# A minibinder against glutamyl-tRNA amidotransferase

The starting design is a helical, 66-residue minibinder that rests against a largely helical face of glutamyl-tRNA amidotransferase from Actinomycetota.

Target sequence: MSQTDGTLKERLAADLRSSMLARDKVRLGAVRMLTASVKNREVELRHPLSDEEFVEVATREVKRRREAIEAYEKAGREDRAELEREEQRILEAYVPPGLTDDEVAALIEEAIAATGATGPGEVGKVMSSVMSKAKGRADGRQVQAAVRARLGG

Starting binder: RDVDLISDRTAKRGLRKAVQRMKASGSDDLIDLFAIIQREFGGLTFDEANRLAEKHMDHIVEVMEQ

Predicted complex (target, then binder):
């Protein structure tokens, strides 16, 4: 996705316009849904969202799509899963890229070396180090599972 | 408010007015367009305005390009 000047809310507004002009109903729908979630959050917080707060909303919406995809795949509903994947791809343009599995593994090894952790009683210590360095780009549940597997927990 | 109860003629007339008002204010920001749509149709919710606009997307684009 090409970067535009300004805030993520401004980028969302630009994408709303471009989606309308291109008559892209799927993209328009996804961008409109995110816009609604952002405005609902602004009402809750009683101020315009910062980019950080915007990313929190967008990240939540991406996770909801991932969960729906998994449910549809388990139900054998690949047609519905593919629609959800398309929405997920659109929404991912508004969140930082996630770390790859290799990048997560490297952070785990670095954290183990830095903390001196040797066993499952030290998962929390390693988790704190990894998540601090991941800066929101890794799923905490996936990381915890990987740390537990590494430490024998 | 069920936007499906708005006739196509009424919807298209109101949507044209909303686009024209957005343009007259010097805005090309569709958030402003949707705010105007919400008011033009008696206070639609955010989601209701979205559904109305999606139903009449070709009309809105046609007016925007005028």
């Amino acid at each position: 996705m090409s970067q535009t000047d300004g805030t993520l809310k401004e980028r969302l507004a630009a994408d709303l316009r471009s989606s309308m002009l291109a008559r892209d109903k799927v993209r328009l729908g996804a961008v409109r849904m995110l816009t609604a979630s952002v405005k609902n959050r602004e009402v809750e917080l009683r101020h315009p969202l910062s980019d950080e707060e915007f990313v929190e909303v967008a990240t939540r919406e991406v996770k909801r799509r991932r969960e729906a995809i998994e449910a549809y795949e388990k139900a054998g509903r690949e047609d519905r899963a593919e629609l959800e994947r398309e929405e997920q791809r659109i929404l991912e343009a508004y969140v930082p890229p996630g770390l790859t599995d290799d990048e997560v593994a490297a952070l785990i090894e670095e954290a183990i070396a830095a903390t001196g952790a040797t066993g499952p009683g030290e998962v929390g210590k390693v988790m704190s180090s990894v998540m601090s360095k991941a800066k929101g780009r890794a799923d905490g549940r996936q990381v915890q599972a990987a740390v537990r597997a590494r430490l024998g927990g | 408010r069920d936007v499906d109860l708005i006739s196509d003629r009424t919807a298209k007339r109101g949507l044209r007015k909303a686009v024209q008002r957005m343009k007259a204010s010097g805005s090309d920001d569709l958030i402003d367009l949707f705010a105007i749509i919400q008011r033009e149709f008696g206070g639609l919710t955010f989601d209701e305005a979205n559904r109305l606009a999606e139903k009449h997307m070709d009309h809105i684009v046609e007016v925007m390009e005028q």

From binder helix 2, Leu30 and Phe34 meet the target around Met20. From helix 3, Phe46 lies against target Arg32 and Ala36, while helix 4 runs past target Met20, Leu21, Arg23 and Lys25. All structures and changes in binding here are predictions, not measurements.

## Helices 2 and 3 and their neighbours

Step 1. How does the binder's Asn50→Asp variant bind compared with the starting design?

Result: It is predicted to bind more weakly. On helix 3, Asn50 only grazes target Arg32, whereas aspartate forms a salt bridge with it. Binder Ile60 loses target Met20, however, and the new charge pair may not repay the cost of shedding water.

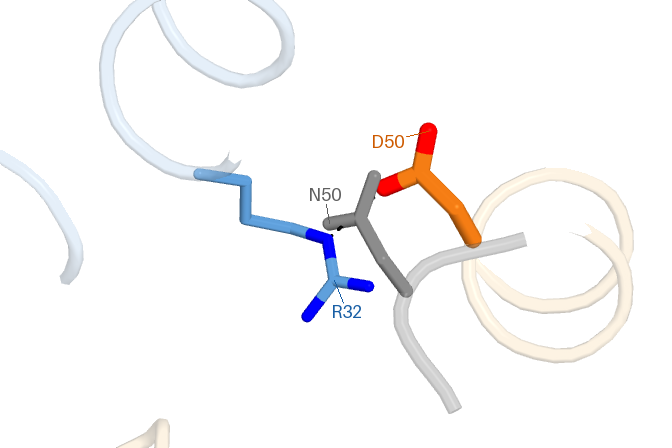
Asn50→Asp beside target Arg32, with the old side chain gray, the new one orange and target residues blue. Only one of the repeated predictions is pictured each time, with dashes for its possible hydrogen bonds; the text goes by what most predictions agree on, which may be fewer bonds.

Step 2. Does Ile31→Phe + Val61→Ala improve binding?

Result: Yes, a predicted improvement, and both replacements are carried forward. Ile31 on helix 2 scarcely reaches target Leu16, but phenylalanine meets target Arg32, Thr35, Ala36 and Lys39. On helix 4, Ala61 keeps target Arg23 while giving up Met20 and Leu21, and binder Glu65 gains a salt bridge to that arginine. The ring plausibly fills unused space, though neither replacement is tested alone.

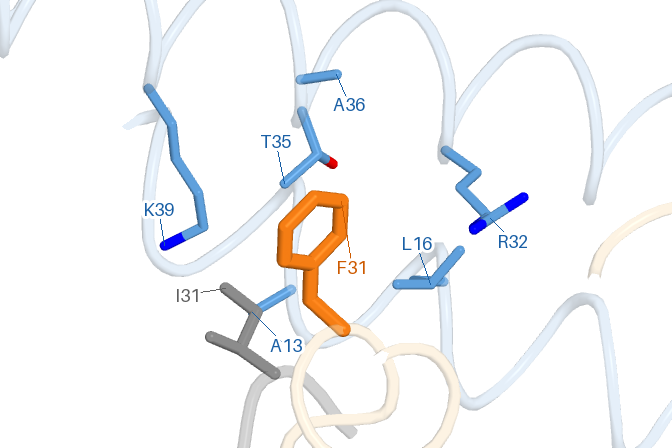
Ile31→Phe among target Leu16, Arg32, Thr35, Ala36 and Lys39.

Step 3. Is binding preserved, improved or reduced following Phe46→Tyr + Asp58→Glu?

Result: Reduced, in the model. Tyrosine still touches target Arg32 but loses the backbone hydrogen bond to it and the contact with target Ala36. Glu58 on helix 4 retains the salt bridge to target Arg23, so the more polar ring is the likelier cause.

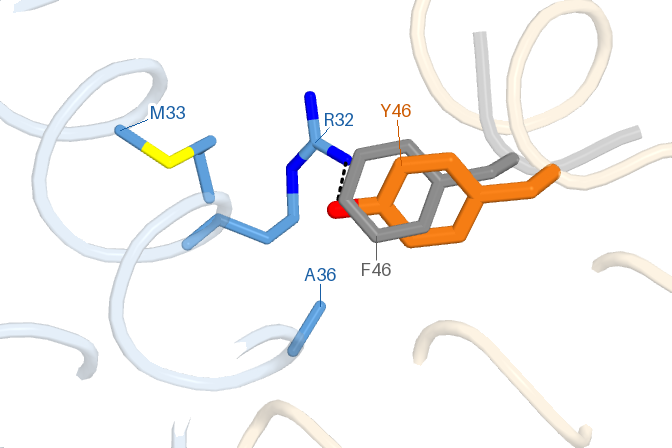
Phe46→Tyr near target Arg32, Met33 and Ala36.

Step 4. How does Leu30→Asp + Met64→Phe compare with the best design so far?

Result: It is predicted to bind far more weakly, with no reliable placement on the target. Leu30 normally covers target Leu16, Arg17 and Met20, and Met64 on helix 4 covers target Arg17, Met20 and Leu21. Burying a charge or inserting a rigid ring could each disturb this largely nonpolar patch.

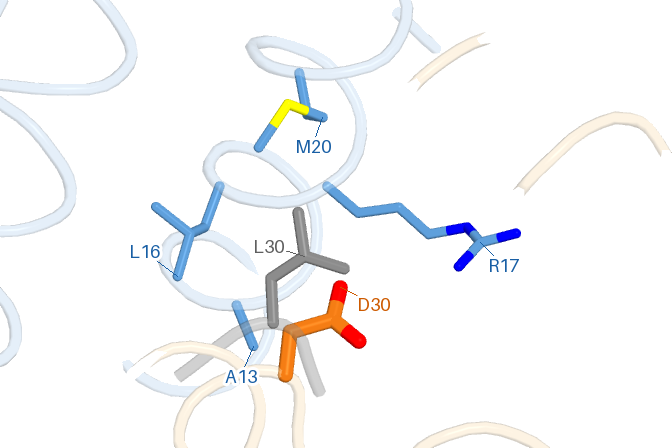
Leu30→Asp laid onto the earlier pose, beside target Leu16, Arg17 and Met20.

## Helix 4 and the adjoining helix 3

Step 5. Is Ala49→Gly + Ala61→Val an improvement?

Result: No, a computed regression. Valine regains target Met20 and Leu21, while position 49 only brushes target Arg32 either way. Among other shifts, binder Phe46 loses target Ala36 and binder Met64 loses target Arg17. Glycine may loosen helix 3, or valine may nudge helix 4 aside.

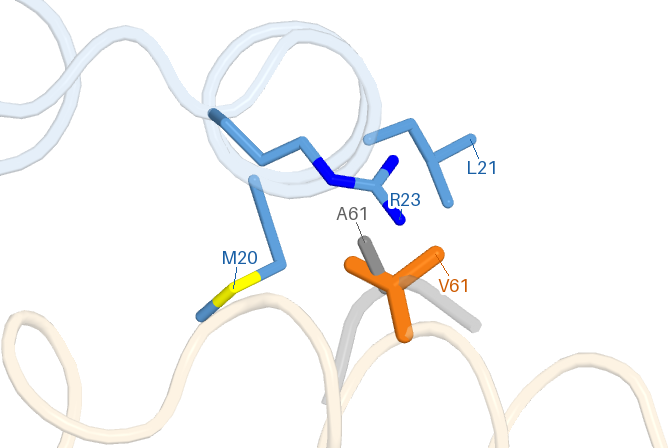
Ala61→Val against target Met20, Leu21 and Arg23.

Step 6. Does Glu65→Lys preserve, improve or reduce binding?

Result: Predicted binding is preserved, and Glu65 stays. Near the end of helix 4, a salt bridge to target Arg23 gives way to neighbouring positive charges, while lysine reaches target Leu21. That packing may compensate, or the bridge may be worth little.

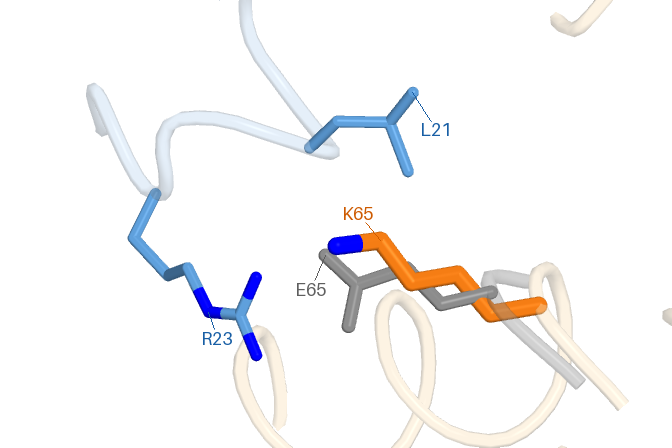
Glu65→Lys near target Leu21 and Arg23.

Step 7. How does the Glu62→Asp variant bind?

Result: About as tightly as the best design so far, by prediction, and it is not kept. Glu62 on helix 4 hardly meets target Arg23, whereas aspartate forms a salt bridge with it. Competition from water may explain why this adds so little.

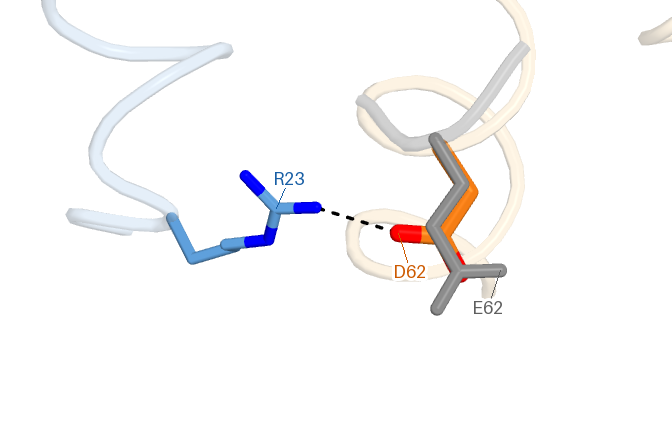
Glu62→Asp beside target Arg23.

Step 8. Does Asp47→Ala + Glu54→Asp improve binding?

Result: No, modelled binding weakens. Both sit on helix 3, where position 47 has no lasting target contact before or after. Glu54 rests on target Lys25, but the shorter aspartate only skims it and target Leu28. Binder Phe31 and Phe34 also lose contacts, so reduced reach may unsettle nearby packing.

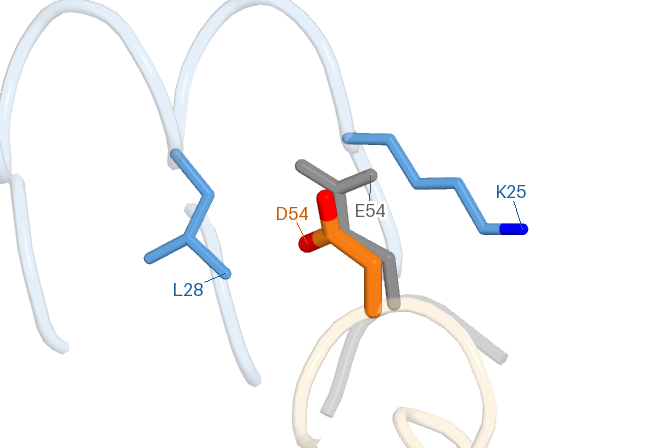
Glu54→Asp near target Lys25 and Leu28.

Step 9. Is binding preserved, improved or reduced following Asn50→Glu + Glu65→Trp?

Result: Greatly reduced in the prediction, which finds no convincing bound arrangement. In the best design so far, Asn50 hydrogen-bonds to target Arg32 and Glu65 pairs with target Arg23. An acid at 50 echoes step 1, but the bulky tryptophan could also be responsible.

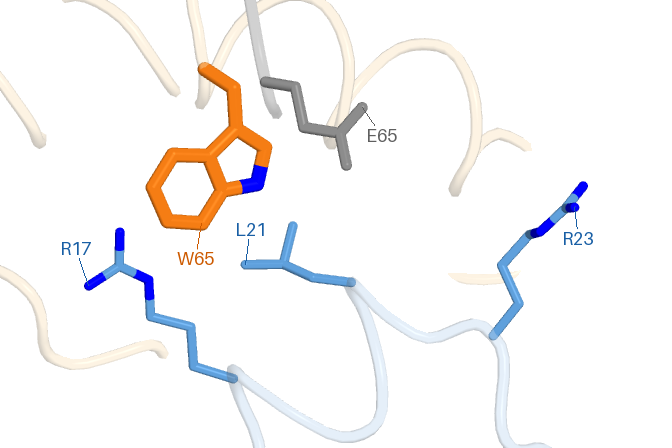
Glu65→Trp with target Arg17, Leu21 and Arg23.

## The patch around target Met20

Step 10. How does Met22→Trp + Leu30→Met compare with the best design so far?

Result: It is expected to bind more weakly. Position 22 on binder helix 1 goes from no stable contact to grazing target Arg17. Met30 keeps target Leu16 and Arg17 but loses Met20, and the binder shifts, drawing its Phe31 away from target Arg32, Ala36 and Lys39. Flexible methionine may anchor this patch less well than leucine, though tryptophan could contribute.

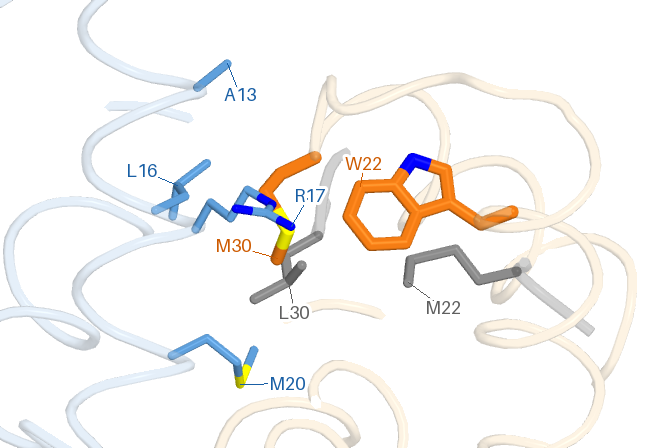
Met22→Trp + Leu30→Met near target Ala13, Leu16, Arg17 and Met20.

Step 11. Does Leu30→Trp + Ile60→Tyr represent an improvement?

Result: No, a large predicted regression, without a trustworthy pose. Leu30 and Ile60 both touch target Met20, from helices 2 and 4, so enlarging them together probably overcrowds that spot.

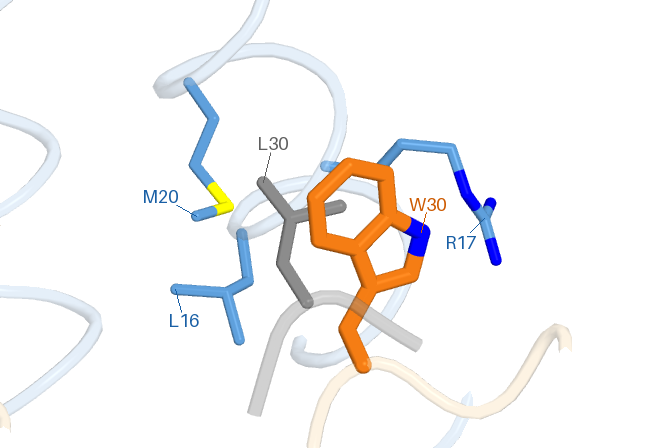
Leu30→Trp beside target Leu16, Arg17 and Met20.

Step 12. Does Phe34→Gln preserve, improve or reduce binding?

Result: It sharply reduces computed binding, leaving the binder's placement uncertain. Phe34 on helix 2 spans target Met20, Leu28 and Arg32. A polar amide presumably cannot stand in for that broad nonpolar surface.

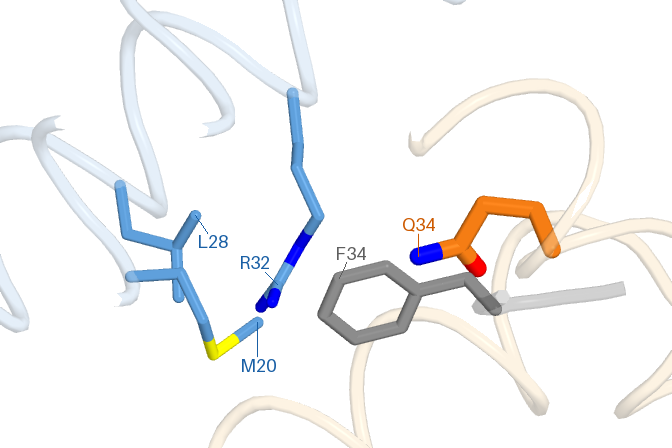
Phe34→Gln among target Met20, Leu28 and Arg32.

## Around target Arg32 and Arg23

Step 13. How does the Asn50→Ala variant bind compared with the best design so far?

Result: It is predicted to bind more tightly and is carried forward. Alanine trades the hydrogen bond to target Arg32 for packing against it. Meanwhile, binder Phe31 leaves target Arg32, Ala36 and Lys39 for Lys9, Leu12 and Ala13. A small, helix-favoring residue may let the surfaces settle together better.

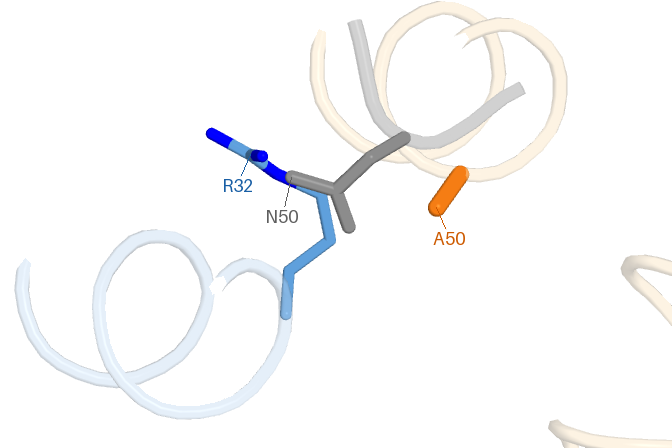
Asn50→Ala beside target Arg32, with the old binder laid onto the new pose.

Step 14. Is Asp29→Leu + Asp47→Tyr an improvement?

Result: No, predicted binding falls steeply, and no dependable complex emerges. Asp29, in a binder loop, just brushes target Ala13. Asp47, unlike in step 8, now forms a salt bridge with target Arg32 and touches Ala36. Losing that bridge is a plausible cause, though the loop replacement may matter too.

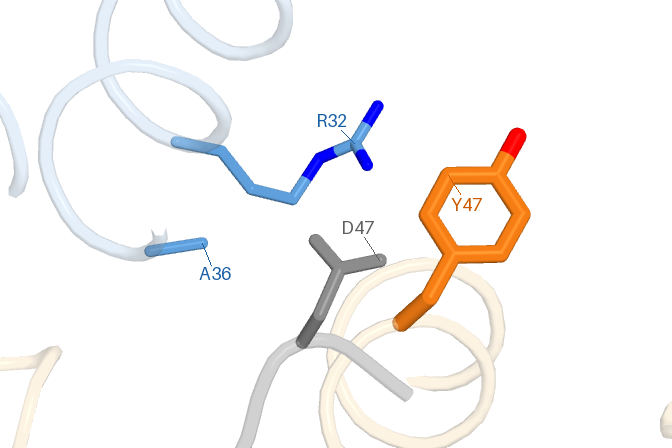
Asp47→Tyr near target Arg32 and Ala36.

Step 15. Is binding preserved, improved or reduced following Ala61→Gln?

Result: Greatly reduced in the model, with no clear docking position. Ala61 sits against target Arg23, where a longer, polar side chain may lack room. A preference for small size also fits steps 2 and 5.

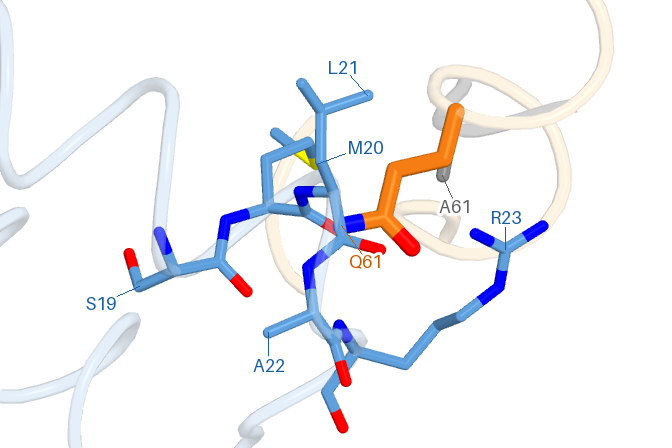
Ala61→Gln laid onto the earlier pose, beside target Met20, Leu21 and Arg23.

Step 16. How does Glu62→Asp compare now that the binder carries Ala50?

Result: Predicted binding is about the same, and Glu62 stays. Aspartate again turns a glancing contact with target Arg23 into a salt bridge, without evident benefit.

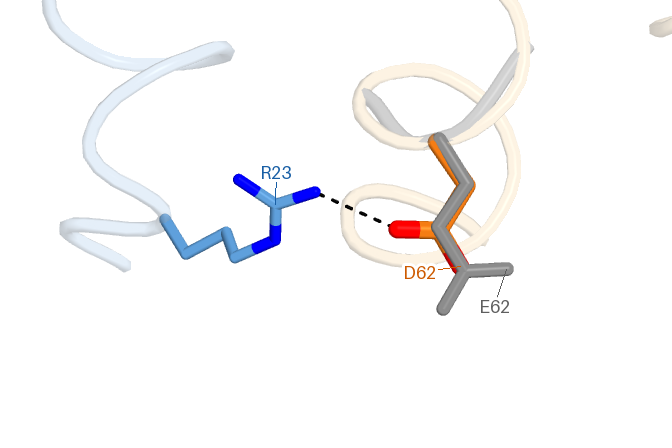
Glu62→Asp next to target Arg23.

Step 17. Does Ala50→Arg improve binding?

Result: No, a large computed regression, with no settled pose. Where alanine fits against target Arg32, arginine probably brings both crowding and charge repulsion. Alanine also outranks asparagine, and both variants with an acid here fare poorly, suggesting that this site favors something small and uncharged.

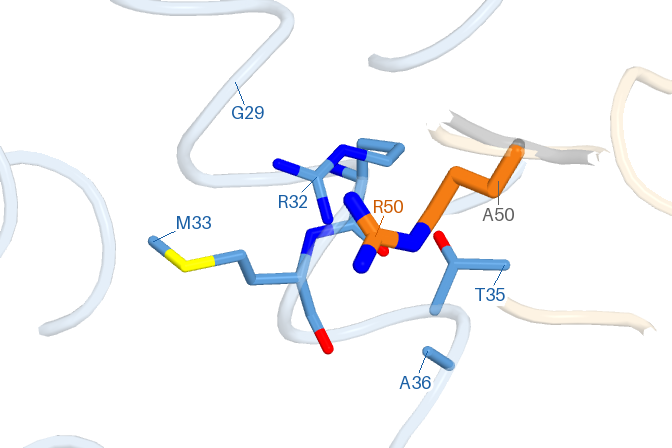
Ala50→Arg laid onto the earlier pose, near target Gly29, Arg32 and Ala36.

## Beside target Leu16 and Arg17

Step 18. Is binding preserved, improved or reduced following Leu30→Phe?

Result: Preserved, by prediction, and Leu30 stays. The ring covers target Leu16, Arg17 and Met20 as leucine does, suggesting that either nonpolar shape serves. Binder Glu54 loses its backbone hydrogen bond to target Lys25, and binder Met64 leaves target Arg17, at no apparent net cost.

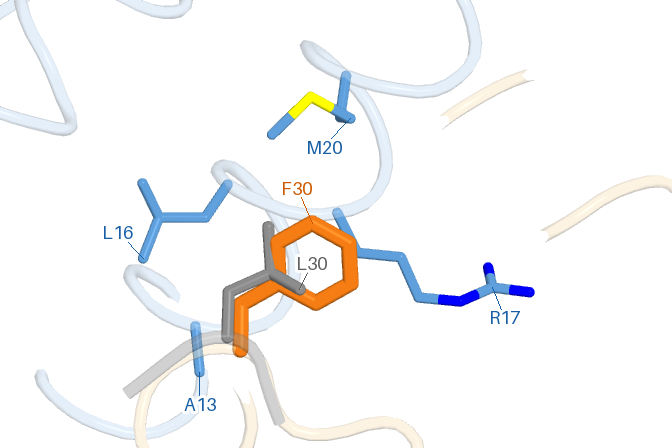
Leu30→Phe against target Leu16, Arg17 and Met20.

Step 19. How does Leu30→Arg + Glu62→Asp compare with the best design so far?

Result: It is predicted to bind far more weakly and cannot be placed reliably. Glu62→Asp alone is neutral in step 16, which points to Arg30. It likely forces a charge against target Leu16 and Met20, close to the target's positive Arg17.

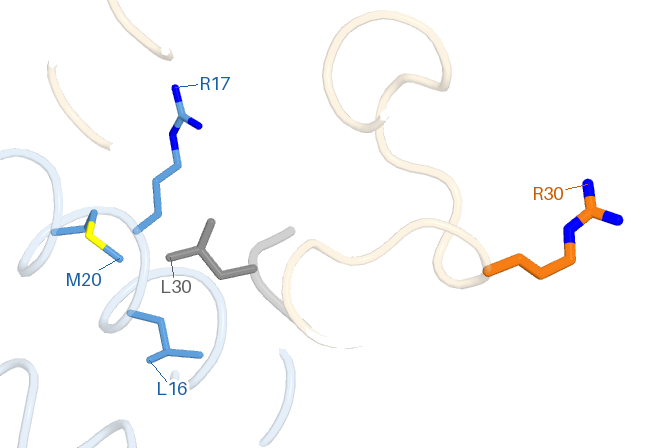
Leu30→Arg laid onto the earlier pose, beside target Leu16, Arg17 and Met20.

## The whole interface

The best design overall comes from step 13 and carries Ile31→Phe + Asn50→Ala + Val61→Ala. It is predicted to bind far better than the start, through a confidently modelled interface.

Final binder: RDVDLISDRTAKRGLRKAVQRMKASGSDDLFDLFAIIQREFGGLTFDEAARLAEKHMDHIAEVMEQ

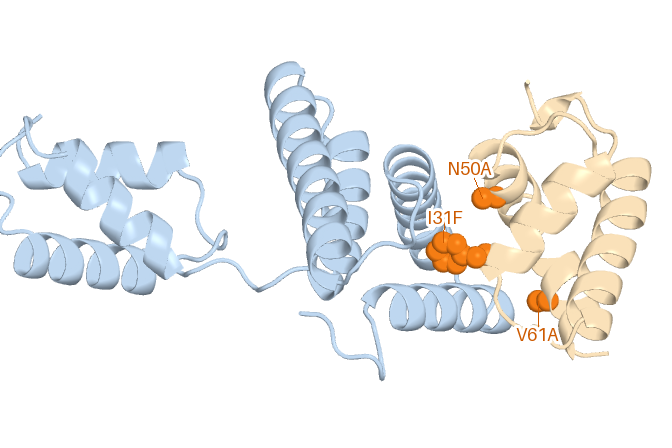
The final complex, with the target pale blue, the binder pale orange and side chains that differ from the start as orange spheres.

The predictions favor a nonpolar core on binder helix 2: leucine or phenylalanine at 30 against target Leu16 and Met20, with Phe31 and Phe34 reaching target Leu16 and Thr35. Binder Phe46 extends this surface to target Ala36, while binder Met57, Ile60 and Met64 surround target Met20 and Leu21.

They also favor alanine at binder positions 50 and 61, directly facing target Arg32 and Arg23. Acidic partners sit to the side, with binder Asp47 and Glu54 pairing with the former and Glu65 with the latter, although making or breaking a bridge to target Arg23 changes predicted binding little.

The predictions argue against charge at binder positions 30 and 50, a polar replacement for Phe34, a long side chain at 61, and enlarging 30 and 60 together. On this target, well-fitted nonpolar packing appears to matter more than extra salt bridges.